The target is the mRNA interferase MazF from an unclassified Candidatus Kentron.

Target sequence: MPSMTTYNFGDVVLVGFPFTDLQTTKKRPAVVISRKTYQQNRPDVILMAVTSRIRQPLATGEAMLKDWQVAGLARPSVLKPLIATLEQRRIVKVMGRLSVADMADLDVLIQTILGNSPHE

Starting nanobody, numbered sequentially along the chain: QVQLQESGGGLVQPGGSLRLSCAASGDTSSIYFMGWYRQSPGKQRELVATIDDDGDPYHVYSVKGRFTISRENAKNAWYLQMNSLKPEDTGVYYCHAMVVRSPNSWGQGTQVTVSS

Folding the sequences together gives this model.
Amino acid sequence: MPSMTTYNFGDVVLVGFPFTDLQTTKKRPAVVISRKTYQQNRPDVILMAVTSRIRQPLATGEAMLKDWQVAGLARPSVLKPLIATLEQRRIVKVMGRLSVADMADLDVLIQTILGNSPHE
Amino acid sequence: QVQLQESGGGLVQPGGSLRLSCAASGDTSSIYFMGWYRQSPGKQRELVATIDDDGDPYHVYSVKGRFTISRENAKNAWYLQMNSLKPEDTGVYYCHAMVVRSPNSWGQGTQVTVSS
Repeated sequence: MPSMTTYNFGDVVLVGFPFTDLQTTKKRPAVVISRKTYQQNRPDVILMAVTSRIRQPLATGEAMLKDWQVAGLARPSVLKPLIATLEQRRIVKVMGRLSVADMADLDVLIQTILGNSPHE
Repeated sequence: QVQLQESGGGLVQPGGSLRLSCAASGDTSSIYFMGWYRQSPGKQRELVATIDDDGDPYHVYSVKGRFTISRENAKNAWYLQMNSLKPEDTGVYYCHAMVVRSPNSWGQGTQVTVSS
């Protein structure tokens, strides 16, 4: 059987659909946050937005990427708490993958944003 | 594929100016980020400036206020205006393009030397 392309958690991808402006055809980076098993059973992927338009201090739910070059990004960038489900066909390129350190920060960020912690 | 060719390098005195140009050819519609890197002897290649497909520039701190990246879409070209040059700006300057569906592209480099 031909397999569909699947992406790993922490892959940095370029998408043809911007998170905040549906009227543009511009390409924007995002990080894959859905599991392969989710992607294999659906035609979509869940992404967290990446921006290089950085304002200090960072807001709650944002995290600076320490190793943006390893990730395949063009310049210093921030994860932001804008999460979207997009069809896999909207991914136009795999730019790279988060470093181990940035992957760990992403895990912490997701637990900060999404509610299902037994401590809350 | 995208091919890149730099020009405009040379020898200049401290405080002087140079303008680097990068001309792109080939599959230029697939370029989504453009930039300039530099490499000093014995050091790794480092980012200098980038410009995105909206024309939003970014300059590293060491050149901010002195260097300006710009683009001219009609010519598939981008530029680095370098003012108030310092000896530490000496190096080989490379243009760089991030490209959809293929490896990113580098130019061959142009030498910039800032010396009295």

All structures and binding effects described here are predicted by computation, and none has been measured.

The first step applies Y32V, V99Q and S102E to the starting design, and predicted affinity falls sharply. Originally, the binder's Tyr32 in CDR1 rests against target Leu14 and Lys93 and hydrogen-bonds to the lysine, as does the backbone of Val99 in CDR3. Ser102 only grazes Lys93. Losing the aromatic ring may matter, but the variant cannot be placed reliably on the target, so the cause is unresolved.

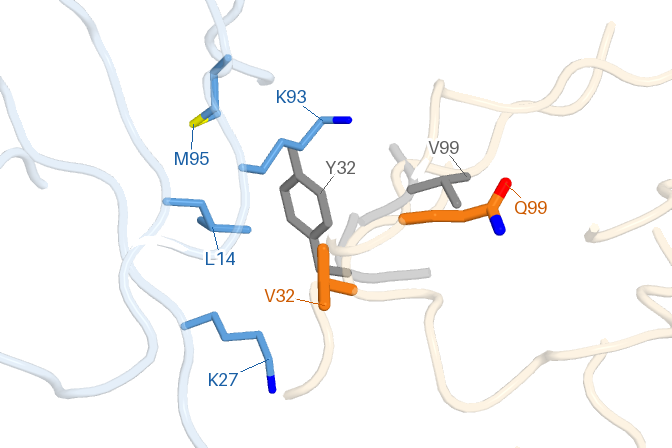
Y32V and V99Q near target Leu14, Lys27, Lys93 and Met95, with old side chains in gray, new ones in orange and target residues in blue. Throughout, dashed lines are the polar contacts of just the one model drawn; the text follows the consensus of the predictions, so the two can differ.

With F33V, T50E and V99E, the nanobody is expected to be a much weaker binder. The mutations remove the CDR1 ring lying against target Ala74 and Arg75, replace a CDR2 threonine that hydrogen-bonds to Arg75, and add charge near Lys93. Although glutamates might seem suited to these basic partners, no dependable binding geometry emerges.

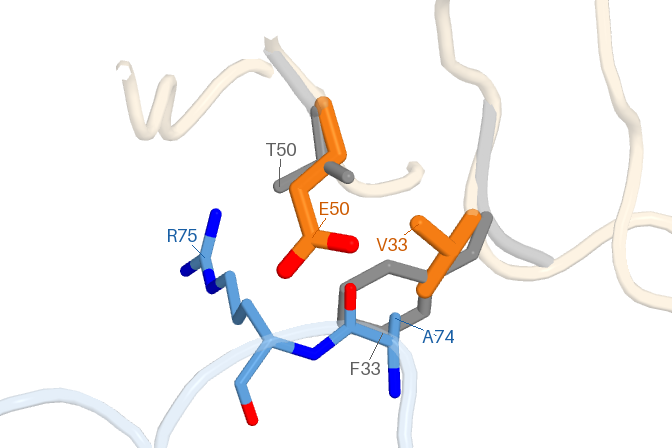
T50E and F33V, overlaid on the earlier design's pose, beside target Ala74 and Arg75.

Combining D56I, M98F and N104D leaves predicted affinity about the same. In CDR2, Ile56 gives up aspartate's salt bridges to target Arg53 and Arg75 and simply leans on Arg75. In CDR3, residue 98 trades target Ala74 for Lys93 and Met95, while Asp104 turns a hydrogen bond with Lys93 into a salt bridge. Gains and losses may cancel.

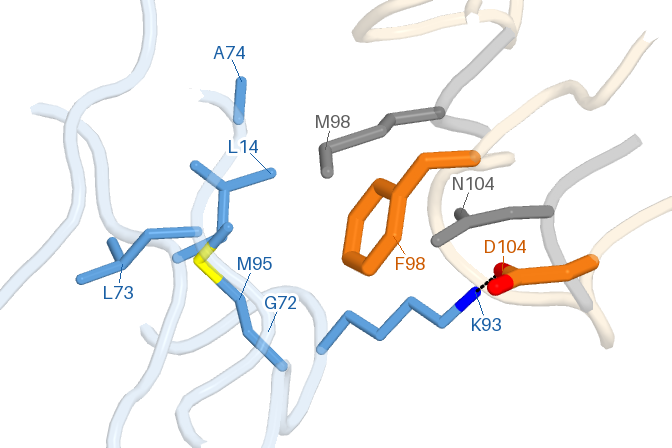
M98F and N104D with target Ala74, Lys93 and Met95.

The single CDR3 mutation V100I has essentially no predicted effect. Isoleucine keeps valine's contact with target Val92 and also reaches Lys27, so the extra carbon appears to be accommodated without benefit.

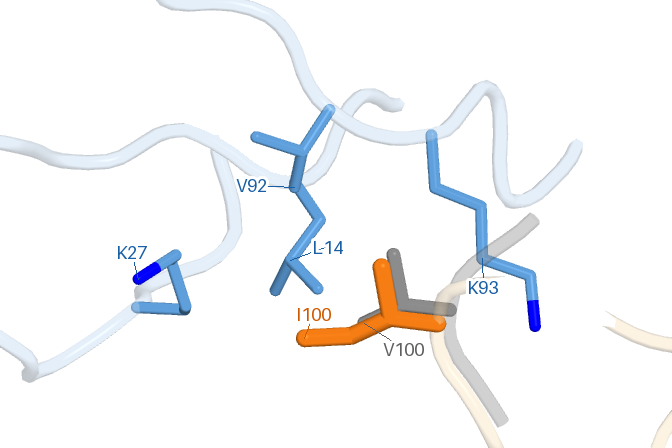
V100I with target Lys27 and Val92.

A variant carrying D52Y, V99N and N104Q scores below the current lead, still the starting design, in the predictions. In CDR2, Tyr52 lies against target Arg28 and Arg75 but cannot reproduce aspartate's salt bridges to Arg53 and Arg75. Gln104 loses the hydrogen bond to target Lys93, whereas Asn99 retains its backbone bond there. Either loss could contribute.

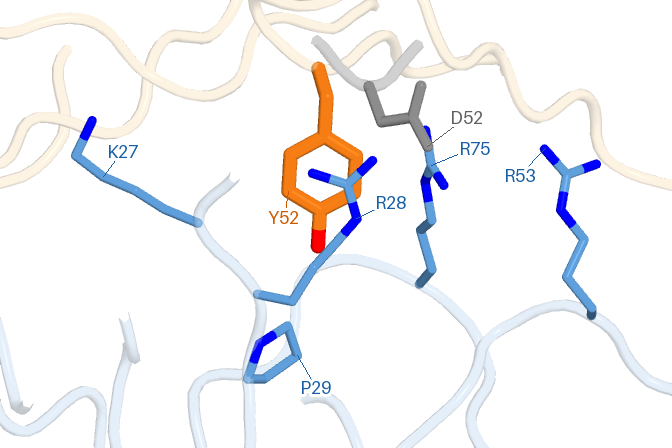
D52Y among target Arg28, Arg53 and Arg75.

For F33V, T50Q and S102E together, the predicted effect is strongly negative. Val33 touches target Ala74 but no longer reaches Arg75, and Glu102 remains peripheral. Gln50 keeps a hydrogen bond to Arg75 and adds one to the Ala74 backbone, yet the binder's Asp52 and Asp53 lose salt bridges to target arginines. Both variants containing Val33 fare badly, which suggests, without isolating it, a need for a larger side chain.

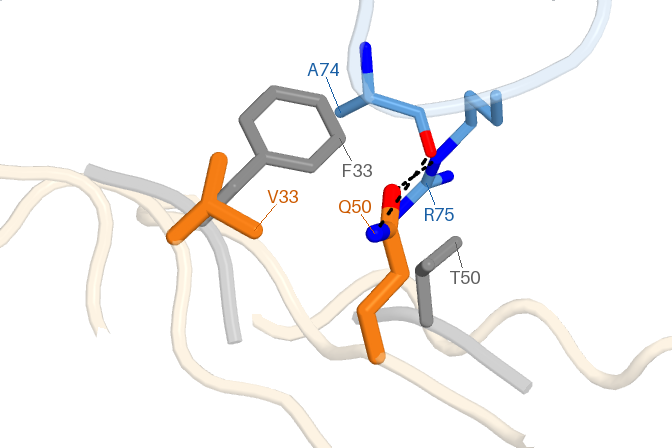
T50Q and F33V beside target Ala74 and Arg75.

Next comes D54E in CDR2, with little change in predicted affinity. Glutamate forms the same salt bridges as aspartate to target Lys26, Arg28 and Arg53. These long, flexible basic side chains can probably adjust to either acid.

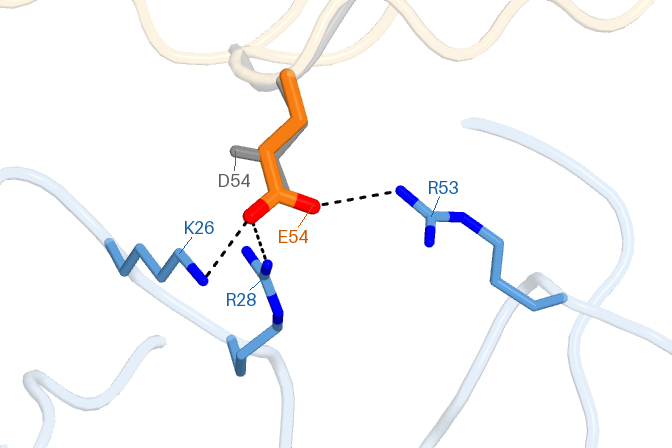
D54E facing target Lys26, Arg28 and Arg53.

Introducing F33Y, D56I and Y58W raises predicted affinity, and this variant becomes the current lead. Tyr33 hydrogen-bonds to the backbone of target Gly72 and lies along Gly72, Leu73 and Ala74, where phenylalanine contacted Ala74 and Arg75. In CDR2, Trp58 keeps tyrosine's contacts with target Arg75 and Pro76 and extends to Trp68, while Ile56 again exchanges salt bridges for packing on Arg75. The added hydroxyl and broader ring plausibly improve the fit to this loop, though their contributions are not separated.

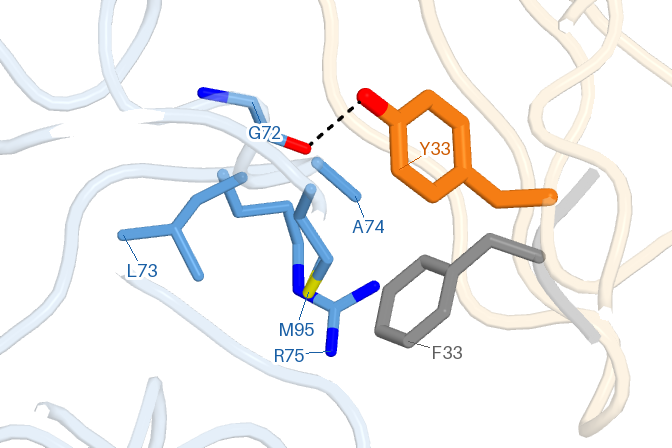
F33Y along the target segment from Gly72 to Arg75.

When N104D is tested alone on the new lead, predicted affinity drops steeply. Aspartate converts the hydrogen bond with target Lys93 into a salt bridge, but the binder's Tyr32 leaves target Met95, and Tyr33 loses its packing against Gly72 and Leu73. The charge pair seems to come at the expense of CDR1 contacts, a cost that the different background or accompanying mutations may have masked earlier.

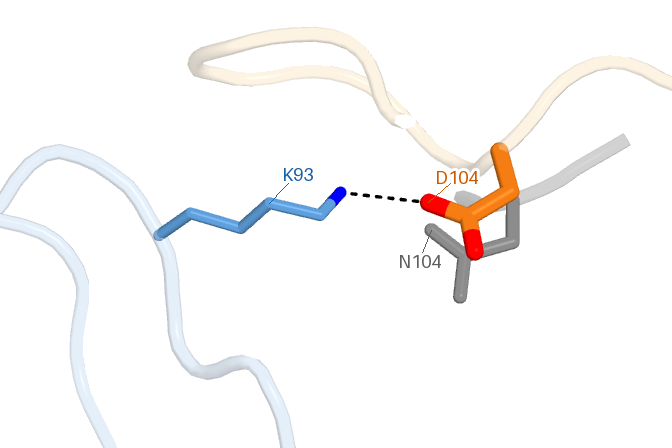
N104D beside target Lys93.

The combination D54E, M98L and V99I is expected to be a stronger binder and is carried forward. Leu98 keeps methionine's contacts with target Lys93 and Met95 while releasing Gly72, and Ile99 preserves the backbone hydrogen bond to Lys93. Glu54 has no persistent contact in this model, whereas aspartate paired with target Lys26. The contacts do not explain the gain, although D54E's earlier neutrality points tentatively to the CDR3 mutations.

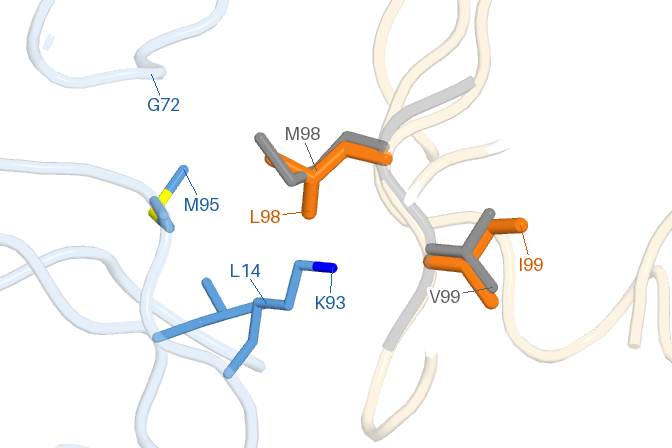
M98L and V99I near target Leu14, Gly72, Lys93 and Met95.

The following step makes Y33F, I56Q and R101E, and the predicted effect is a large loss. The mutations remove the hydroxyl available to bond with target Gly72, put a polar side chain where isoleucine met Arg75, and reverse the charge of a CDR3 residue that packs and pairs backbones with target Val92. The modelled placement is too uncertain to show which matters most.

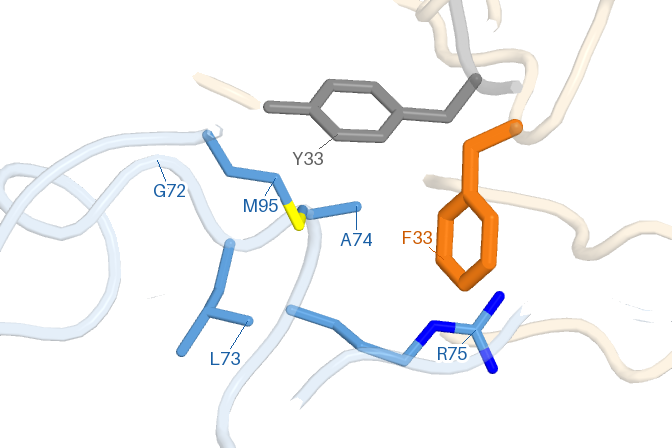
Y33F near target Gly72, Leu73, Ala74 and Arg75.

With Y32F, I56V and V100A, the design scores far below the current lead in predicted binding. Phe32 retains target Leu14 and Lys27 but loses Met95, and Ala100 retains Val92 but loses Lys27. Val56 packs against target Arg53 instead of Arg75, to which its backbone now hydrogen-bonds. The binder's Tyr33 also loses its bond to Gly72, so trimming these side chains may loosen the wider interface.

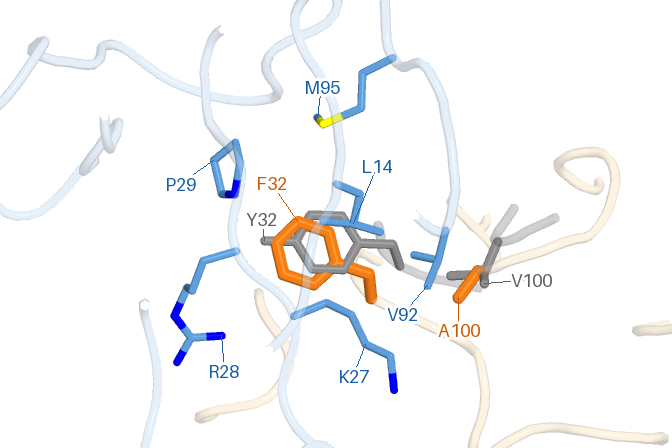
Y32F and V100A with target Leu14, Lys27, Val92 and Met95.

Predicted affinity also falls substantially with V100T alone. Threonine still touches target Val92 but exchanges Lys27 for Leu14, while the binder's Tyr32 loses Met95 and Tyr33 loses its Gly72 hydrogen bond. Threonine resembles valine in shape and isoleucine was tolerated earlier, so a hydroxyl in these largely nonpolar surroundings is the likely problem.

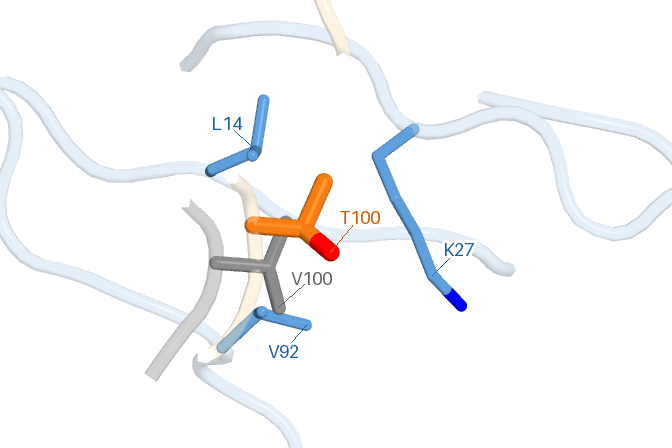
V100T with target Leu14, Lys27 and Val92.

For P57T in CDR2, the predicted effect is positive, and the variant takes over as the current lead. Proline made no lasting target contact and threonine merely brushes target Arg75, so direct contacts offer little explanation. Releasing proline's backbone constraint may help the neighboring Ile56 and Trp58 settle.

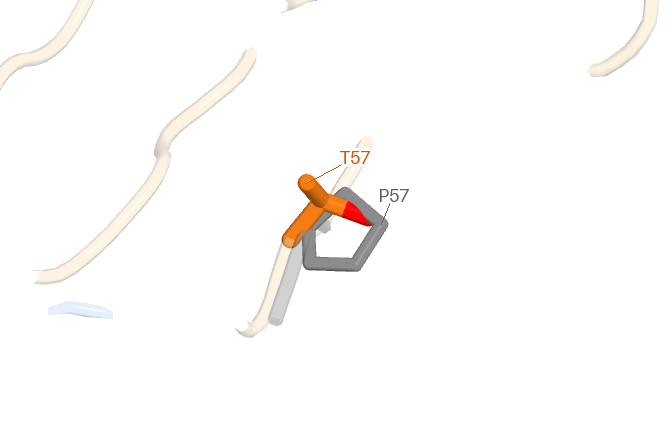
P57T, with no target residue close enough to be drawn.

The mutation Y33H yields what is expected to be a far weaker binder. Histidine gives up target Gly72 and Leu73, instead lying against Ala74 and Arg75 and hydrogen-bonding to the arginine. The binder's Tyr32 also loses target Lys27 and Met95. The shorter side chain probably cannot reach the Gly72 backbone, and new bonds to Arg75 do not appear to compensate.

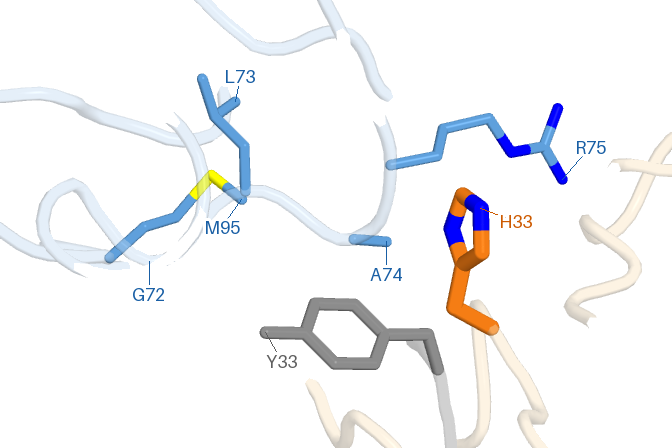
Y33H beside the target segment from Gly72 to Arg75.

Together, L98F, I99V and N104D lower predicted affinity. Phe98 contacts target Lys93 and Met95 as leucine did, and Val99 keeps the backbone bond to Lys93. Asp104 again forms a salt bridge with that lysine, and the binder's Tyr32 again loses Met95. This echoes N104D alone, although the other mutations may contribute.

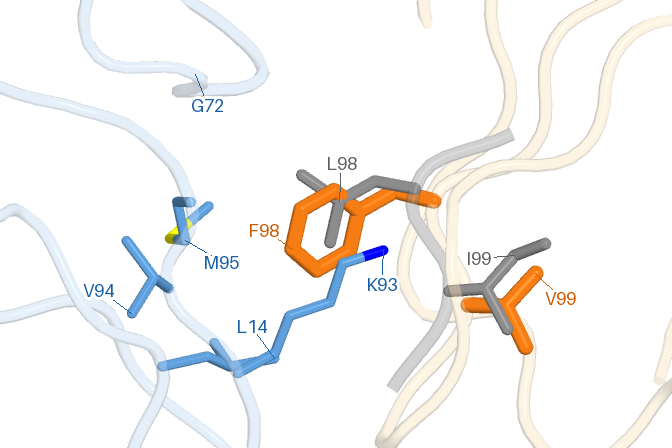
L98F and I99V near target Leu14, Lys93, Val94 and Met95.

The best design overall carries F33Y, D54E, D56I, P57T, Y58W, M98L and V99I. It has a confidently modelled interface and is predicted to bind far more strongly than the starting nanobody.

Final sequence: QVQLQESGGGLVQPGGSLRLSCAASGDTSSIYYMGWYRQSPGKQRELVATIDDEGITWHVYSVKGRFTISRENAKNAWYLQMNSLKPEDTGVYYCHALIVRSPNSWGQGTQVTVSS

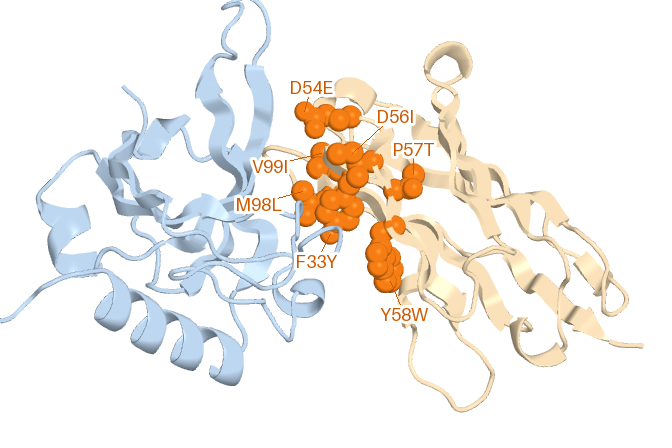
The final complex, with the target in pale blue, the binder in pale orange and side chains that differ from the start as orange spheres.

Against this target, the predictions favor tyrosines in CDR1: Tyr33 to reach the target's Gly72 backbone and cover Leu73 and Ala74, and Tyr32 against Leu14, Lys27 and Met95. In CDR2, the preferred design surrounds target Arg75 with acidic Asp52, nonpolar Ile56 and the broad ring of Trp58, which also meets Trp68 and Pro76. Binder Thr50 bonds to the Ala74 backbone, and threonine is preferred to proline at 57. Either acid appears acceptable at binder position 54, where glutamate pairs with target Lys26 and Arg28 in the final model.

In CDR3, the predictions favor aliphatic side chains at 98 to 100 against the target stretch from Val92 to Met95, backbone hydrogen bonds from Ile99, Arg101 and Ser102 to target Val92 and Lys93, and neutral Asn104 beside Lys93. They argue against histidine at binder position 33, threonine at 100 and aspartate at 104, and less directly against shrinking residues 32, 33 or 100. Although the site is rich in basic residues, no step that adds negative charge improves predicted binding, and preserving the CDR1 packing appears to matter more than gaining a salt bridge.